The starting design is a 94-residue minibinder that lays its first two helices, and the loop between them, against a YCII-related domain-containing protein from Rhodotorula.

Target sequence: MSGPAHSAPAPYGPNVWDVPLPKPADEMKVFHGVLPDFKEGSKRMECRAAHIVYAKVAFQRGWIISGGAIFADEDSTEMVGSWILLRAESLKQARSLLEQDVYTTGGAWDPSQFELRPIAIAPLAQEGDGGSFAAYLESAKK

Starting binder sequence: MIEDLSKDAQEVFKQFKSSLDFGKKHPNQNMSEETTNEMVFVIYYDTKEFLEELLENGKISEEEYEKVMELVREEIKKEFGEDVLEYVEEEEEQ

Modelled complex:
Amino acid sequence: MSGPAHSAPAPYGPNVWDVPLPKPADEMKVFHGVLPDFKEGSKRMECRAAHIVYAKVAFQRGWIISGGAIFADEDSTEMVGSWILLRAESLKQARSLLEQDVYTTGGAWDPSQFELRPIAIAPLAQEGDGGSFAAYLESAKK
Amino acid sequence: MIEDLSKDAQEVFKQFKSSLDFGKKHPNQNMSEETTNEMVFVIYYDTKEFLEELLENGKISEEEYEKVMELVREEIKKEFGEDVLEYVEEEEEQ
Repeated sequence: MSGPAHSAPAPYGPNVWDVPLPKPADEMKVFHGVLPDFKEGSKRMECRAAHIVYAKVAFQRGWIISGGAIFADEDSTEMVGSWILLRAESLKQARSLLEQDVYTTGGAWDPSQFELRPIAIAPLAQEGDGGSFAAYLESAKK
Repeated sequence: MIEDLSKDAQEVFKQFKSSLDFGKKHPNQNMSEETTNEMVFVIYYDTKEFLEELLENGKISEEEYEKVMELVREEIKKEFGEDVLEYVEEEEEQ
């Protein structure tokens, strides 16, 4: 919520994700996040539409690689938070971006419960598209 | 009247209004016309999916489904105007 967002290259607007990546996507660090909703009074459903349209921009610009809802248990459709894979220059920037997401500012996610970790996503090649077993082994080294 | 519908239908409409009110009352998000259209469409689509699930599970009738959808469209028109409603209806046809 304060100066850590300084790594964003454009002025903050209502959509924190609407700025270009500062580096090519393959040079960005990647983070995994578990982003719980407030246990009581979460505004997830109220914020959802705004979050979706803003997250579309995050996907298009390459900030968000993947993400979705976390269910209360395997037999439930009750959403209790989000999981996310995102690009950022640092853990601090990753947290700052998520704290400015409309799910946070609108009262859906509880930022005191954010769990963020730096990760690597294993690159995998598919056979049949110019991929051989040798190409697959080369991609798996990363 | 919304009060004449089942509790399940009323709850879906309440959630719809809550979501629509959030989007309306937070214009300081500086949403463009395009982003506003998309947001309202997501709210509309979500509401429709909730009602379809209730219909499939026998918790509301087809008549209740259609009545709630009518109220949804009226509310969108009231709060966001005819142009936004037209966008939503055209996007649904896609």

The site is mainly a helical stretch of the target from Met45 to Lys56. From the binder's first helix, Ser18 and Ser19 meet one end of this stretch, while Phe22 rests against the target's Glu46, Cys47, Val102 and Gly106. The binder's loop places Met31 on the target's Tyr54. From its second helix, Thr35, Met39, Val42 and Ile43 cover the target's nonpolar Ala49, Ala50, Ile52 and Val53, flanked by salt bridges from binder Glu38 to Lys56 and binder Asp46 to Arg48.

All structures here are computed, as is every verdict on whether binding strengthens, weakens or holds; none is measured. Each mutant carries one or more swaps in the binder and is compared with the incumbent, the best design up to that point.

## Valine 42 to isoleucine

V42I comes out ahead in the prediction. On the second helix, both Val42 and Ile42 pack against the target's Ala49 and Ile52. Isoleucine keeps valine's branching near the backbone and adds a carbon, so it probably fills the same hydrophobic space more completely. This mutant becomes the incumbent.

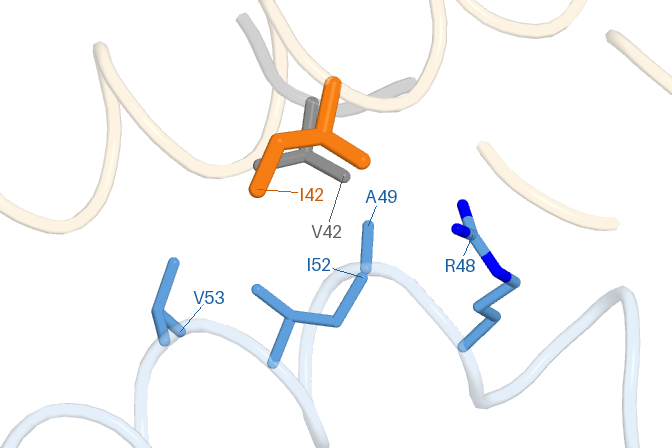
V42I beside the target's Ala49 and Ile52, with the old side chain in gray, the new one in orange and target residues in blue. The close-ups each come from a single predicted structure, whose polar contacts are dashed; the text follows the consensus of the predictions, so the two can differ.

## Aspartate 46 to serine

With D46S, predicted affinity decreases. The binder's Asp46 forms a salt bridge with the target's Arg48, whereas serine offers it only a hydrogen bond. A short, neutral hydroxyl is presumably a poorer partner for arginine than a negatively charged carboxylate, and Asp46 stays.

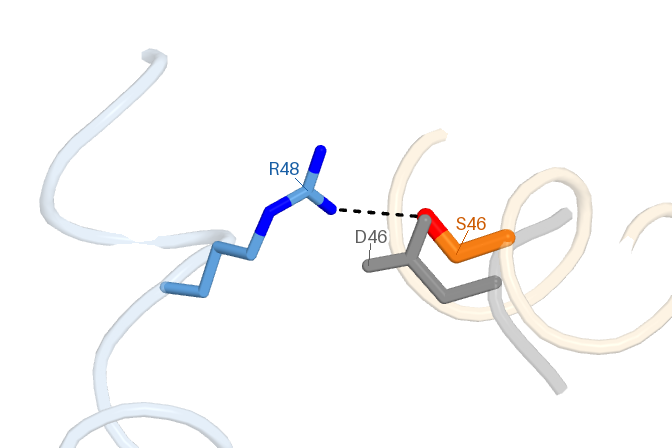
D46S and the target's Arg48.

## Methionine 39 to tyrosine

M39Y comes out behind in the prediction. Met39 lies across the target's Ala49, Ala50 and Val53; tyrosine keeps the alanines but loses Val53, while the binder's Gln29 gains contact with the target's Tyr54. A rigid, hydroxyl-bearing ring may follow this nonpolar surface less well than a flexible methionine. The swap is dropped.

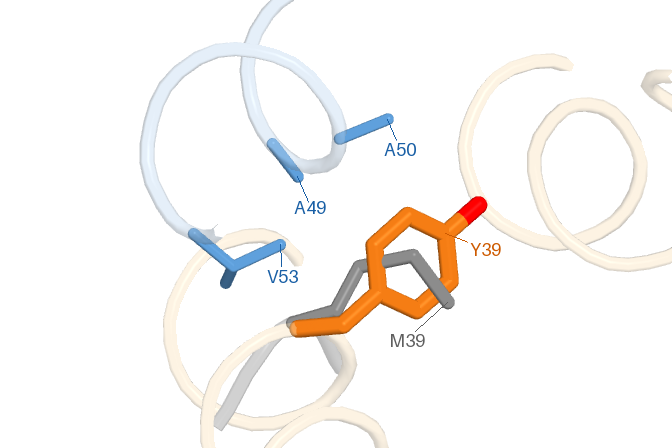
M39Y with the target's Ala49, Ala50 and Val53.

## Phenylalanine 22 to alanine

Predicted affinity decreases sharply with F22A. The Phe22 ring spans the target's Glu46, Cys47, Val102 and Gly106, but alanine only grazes Tyr12 and Glu46. The binder shifts, its Met39 leaving Val53 and its His26 gaining a hydrogen bond to the backbone of the target's Tyr12. The ring appears to anchor the first helix, and it is retained.

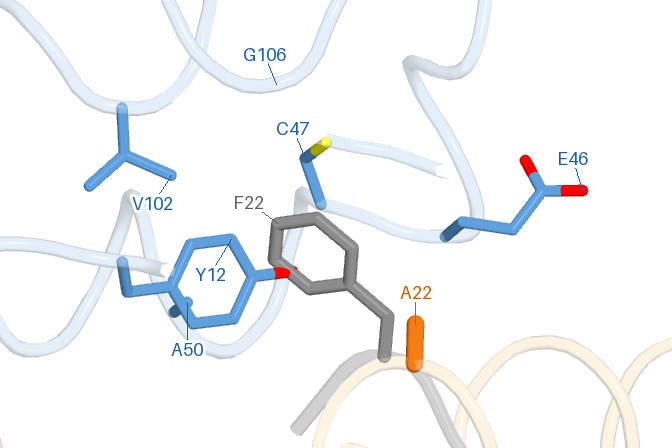
F22A among the target's Tyr12, Glu46, Cys47, Val102 and Gly106.

## Isoleucine 43 to arginine

I43R falls far behind in the prediction. Ile43 sits against the target's Ala49, and with arginine there the binder cannot be placed reliably, so no new contacts can be described. A long, charged side chain is plausibly hard to accommodate against this nonpolar spot. The incumbent stands.

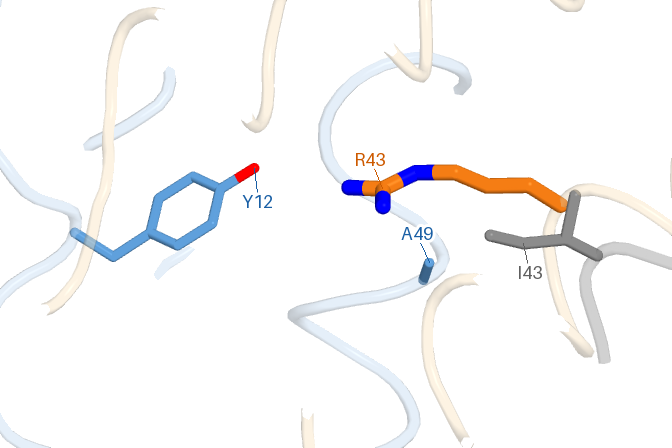
I43R near the target's Tyr12 and Ala49.

## Isoleucine 42 to methionine

I42M brings a large decrease in predicted affinity. The incumbent's packing on the target's Ala49 and Ile52 gives way to a complex with no dependable arrangement. Methionine is also hydrophobic, but longer and unbranched, which suggests that shape matters here as well as chemistry. Ile42 remains.

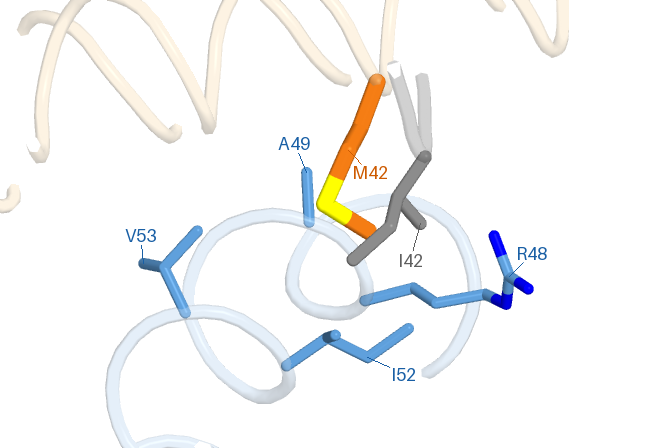
I42M with the target's Arg48, Ala49, Ile52 and Val53.

## Isoleucine 42 to phenylalanine

I42F comes out behind in the prediction. The ring still touches the target's Ile52, but exchanges Ala49 for Val53, a turn further along the helix. It may be too large for the space isoleucine occupies, consistent with a preference for a compact, branched residue. The swap is not kept.

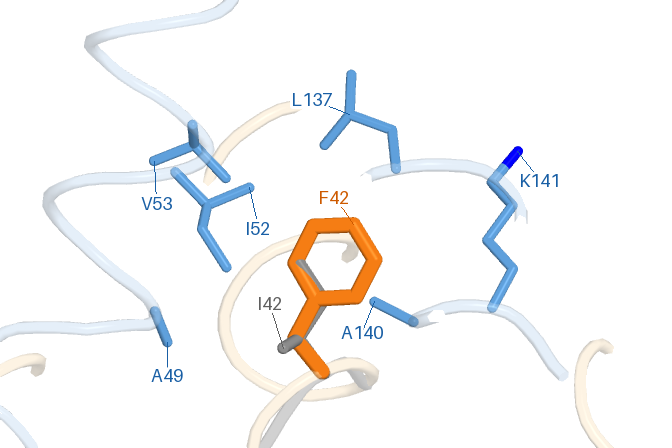
I42F near the target's Ala49, Ile52 and Val53, with the old binder laid onto the new pose.

## Positions 19 and 39

For S19A+M39E, predicted affinity decreases steeply. Ala19 cannot make the hydrogen bond that Ser19 donates to the backbone of the target's Met45, and Glu39 keeps Ala49 while losing Ala50 and Val53. New contacts elsewhere, including a hydrogen bond from binder Glu53 to target Thr77, do not compensate. Placing a carboxylate on a nonpolar surface is a plausible cost, but the two effects cannot be separated, and both swaps are discarded.

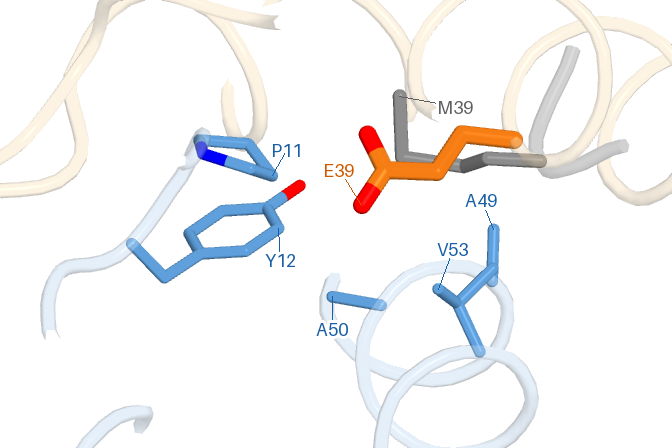
M39E with the target's Ala49, Ala50 and Val53.

## Serine 18 to lysine

Predicted affinity increases with S18K. Both side chains pack on the target's Glu46 from the first helix. Lysine offers a longer chain to pack with and a positive charge near the glutamate; either could help, although no salt bridge is seen. Lys18 is carried forward.

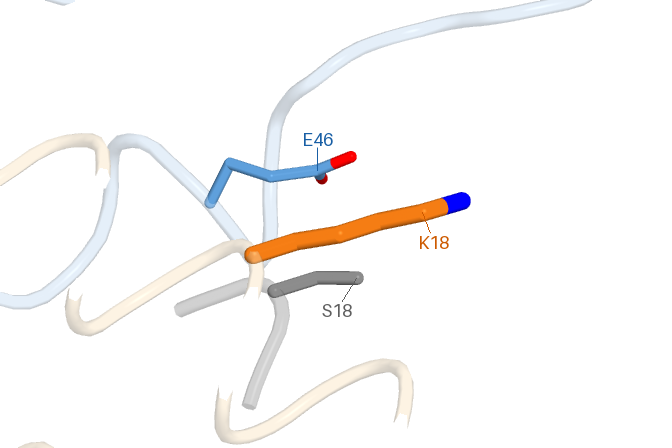
S18K and the target's Glu46.

## Positions 27 and 31

P27G+M31F comes out ahead in the prediction. At the end of the first helix, glycine gives up proline's contacts with the target's Ala10 and Tyr12. In the loop, Phe31 extends Met31's contact with the target's Tyr54 to Ala50 and Val53. The pose shifts, and the binder's Met39 leaves Val53. Broader aromatic packing, a freer backbone or both could account for the gain, and the pair enters the incumbent.

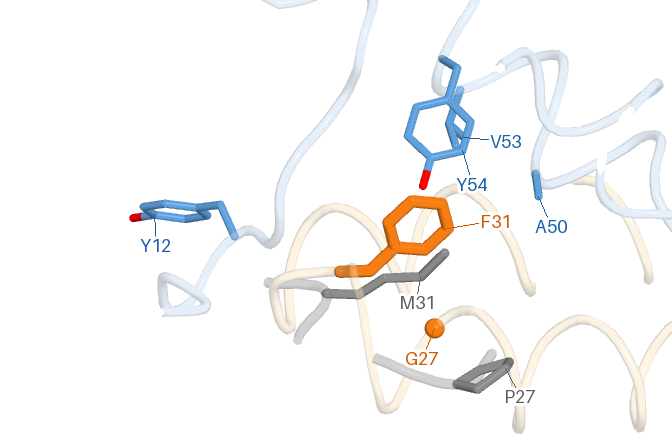
M31F and P27G with the target's Tyr12, Ala50, Val53 and Tyr54, the old binder laid onto the new pose.

## Positions 15, 26, 35 and 43

With Q15I+H26N+T35Q+I43A, predicted affinity increases. Ile15 keeps Gln15's contact with the target's Met45 and packs on Glu46 instead of hydrogen bonding to it. His26 packs on and hydrogen bonds to the target's Tyr54; Asn26 has a backbone hydrogen bond with that tyrosine and packs on Val102. Gln35 touches Val53 as threonine does, while Ala43 scarcely reaches Ala49.

Nearby, the binder's Phe22 trades Glu46 for Ala50, its Phe31 leaves Ala50, and its Lys18 approaches the like-charged Lys43 of the target. No single swap can be credited, and all four are kept.

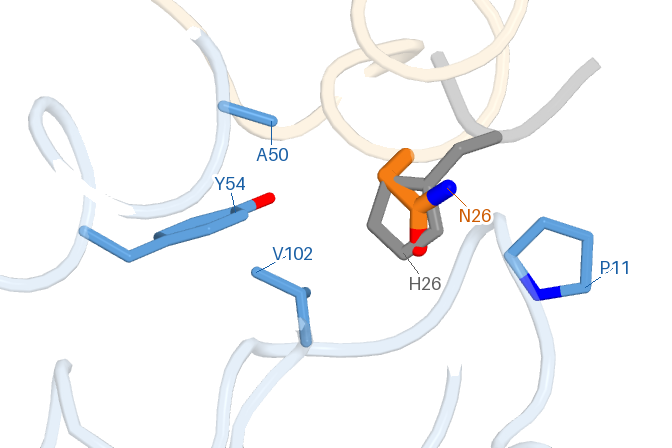
H26N with the target's Pro11, Ala50, Tyr54 and Val102.

## Phenylalanine 22 to valine

F22V comes out behind in the prediction. Valine retains the target's Cys47 but loses Ala50, Val102 and Gly106, and new packing by binder Asn26 on Tyr54 and Asn30 on Pro14 does not make up the difference. As with alanine, the smaller side chain seems unable to span the site, so Phe22 stays.

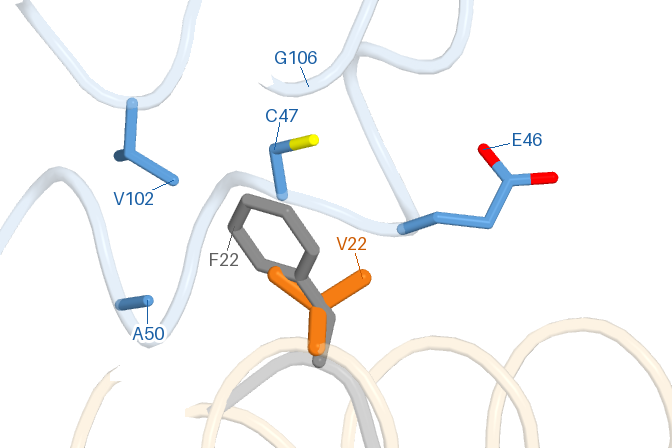
F22V among the target's Cys47, Ala50, Val102 and Gly106.

## Asparagine 30 to histidine

N30H leaves predicted affinity essentially unchanged. In the binder's loop, Asn30 hydrogen bonds to the target's Tyr54 and to the backbone of Gly13. Histidine keeps the Gly13 bond and replaces the other with packing on Gly13 and Pro14, apparently an even exchange. The incumbent keeps asparagine.

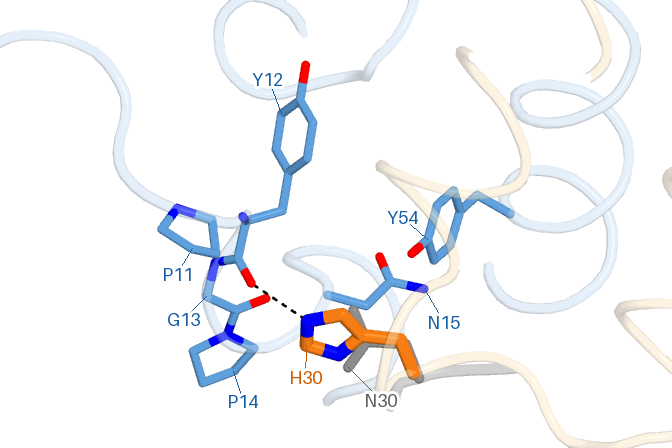
N30H beside the target's Gly13, Pro14 and Tyr54.

## Positions 19, 28, 43 and 74

S19A+N28A+A43I+E74K comes out about level in the prediction. Ala19 packs on the target's Glu46, as Ser19 does by this stage, and Ile43 restores packing on Ala49. Position 28 loses a glancing contact with the target's Tyr12, and position 74, on the third helix, has no steady contact either way. Elsewhere, binder Ile15 leaves Met45 and Glu46, while Met39 regains Ala50. These effects may be small or may cancel; none of the swaps is adopted.

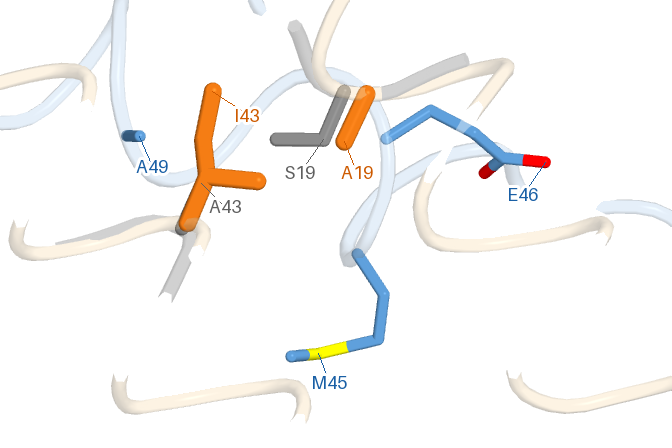
S19A and A43I with the target's Met45, Glu46 and Ala49.

## Positions 23, 26, 30 and 38

Predicted affinity decreases greatly with G23P+N26F+N30K+E38V, and the binder has no reliable placement. In the incumbent, Gly23 lies just within reach of the target's Ala50, Asn26 and Asn30 hydrogen bond with Tyr54, and Glu38 pairs with Lys56. Proline could distort the first helix, the larger residues could crowd their neighbours, and valine cannot form a salt bridge. The cause is unresolved, and the set is dropped.

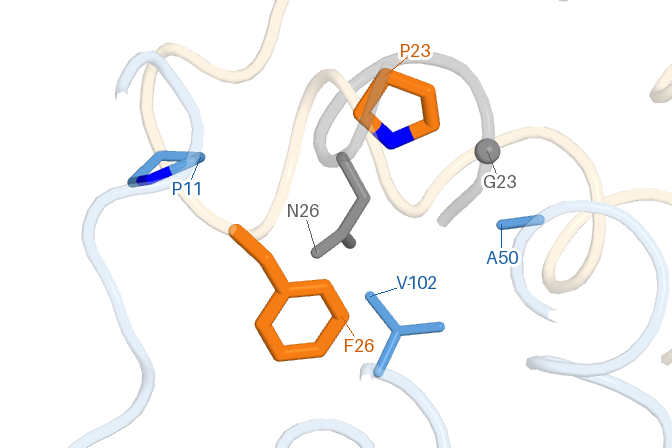
N26F and G23P near the target's Pro11, Ala50 and Val102, with the mutant laid onto the earlier design's pose.

## Methionine 39 to arginine

M39R comes out far behind in the prediction. Arginine adds the target's Ala50 to methionine's contact with Ala49, but the binder's Asn26 and Asn30 both lose their hydrogen bonds with Tyr54. Together with the tyrosine and glutamate mutants, this suggests that polar or charged groups fit poorly here, even when they touch more of the target. Met39 is retained.

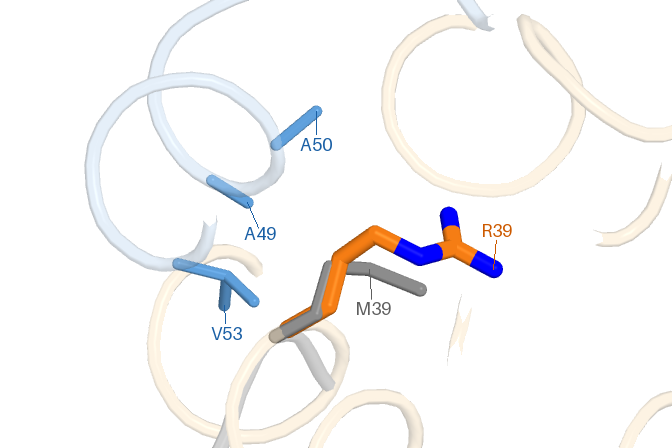
M39R with the target's Ala49, Ala50 and Val53.

## Positions 19, 22, 28 and 42

S19Y+F22W+N28Q+I42L causes a large decrease in predicted affinity and yields no trustworthy complex. Tyrosine and tryptophan add bulk where Ser19 meets the target's Glu46 and Phe22 meets Cys47, Ala50, Val102 and Gly106. Leucine moves the branch point that Ile42 presents to Ala49 and Ile52, and glutamine lengthens a peripheral loop residue. Crowding is plausible, but cannot be assigned to any one swap. The incumbent is unchanged.

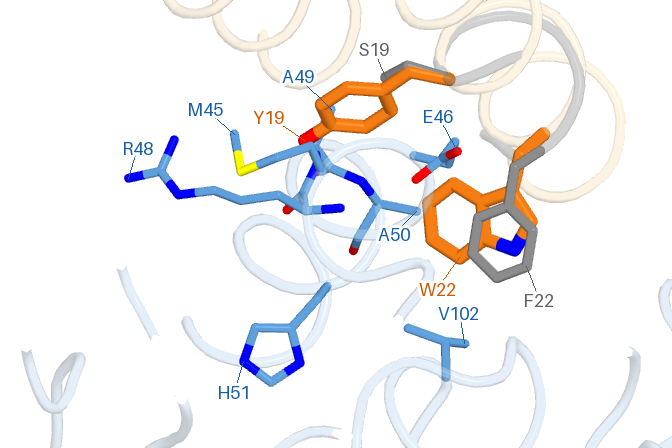
F22W and S19Y near the target's Glu46, Ala50 and Val102, with the mutant laid onto the earlier design's pose.

## The final design and the target's preferences

The best design carries Q15I+S18K+H26N+P27G+M31F+T35Q+V42I+I43A. It comes out far ahead of the starting design in the prediction, with a confidently modelled interface.

Final binder sequence: MIEDLSKDAQEVFKIFKKSLDFGKKNGNQNFSEEQTNEMVFIAYYDTKEFLEELLENGKISEEEYEKVMELVREEIKKEFGEDVLEYVEEEEEQ

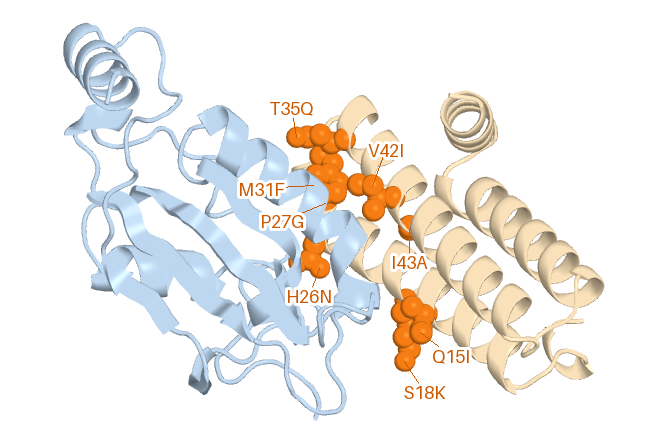
The final complex, with the target in pale blue, the binder in pale orange and side chains that differ from the start as orange spheres.

The predictions favor a closely fitted hydrophobic centre: phenylalanine at binder position 22 against the target's Cys47, Ala50, Val102 and Gly106, methionine at 39 over Ala49, and isoleucine at 42 against Ala49 and Ile52. Around it, they favor aspartate at 46 to pair with the target's Arg48 and lysine at 18 beside Glu46.

Phe31 on the target's Val53 and Tyr54, Asn26 at Tyr54 and Ile15 on Met45 and Glu46 are supported only as parts of combined swaps, and Glu38's salt bridge with Lys56 is never tested alone. Binder position 30 accepts asparagine or histidine, and position 43 appears in well-performing designs as alanine or isoleucine.

The predictions disfavor shrinking the ring at 22, removing the negative charge at 46, and putting methionine or phenylalanine at 42. They also disfavor tyrosine at 39 and arginine at either 39 or 43, where the binder faces the target's nonpolar Ala49.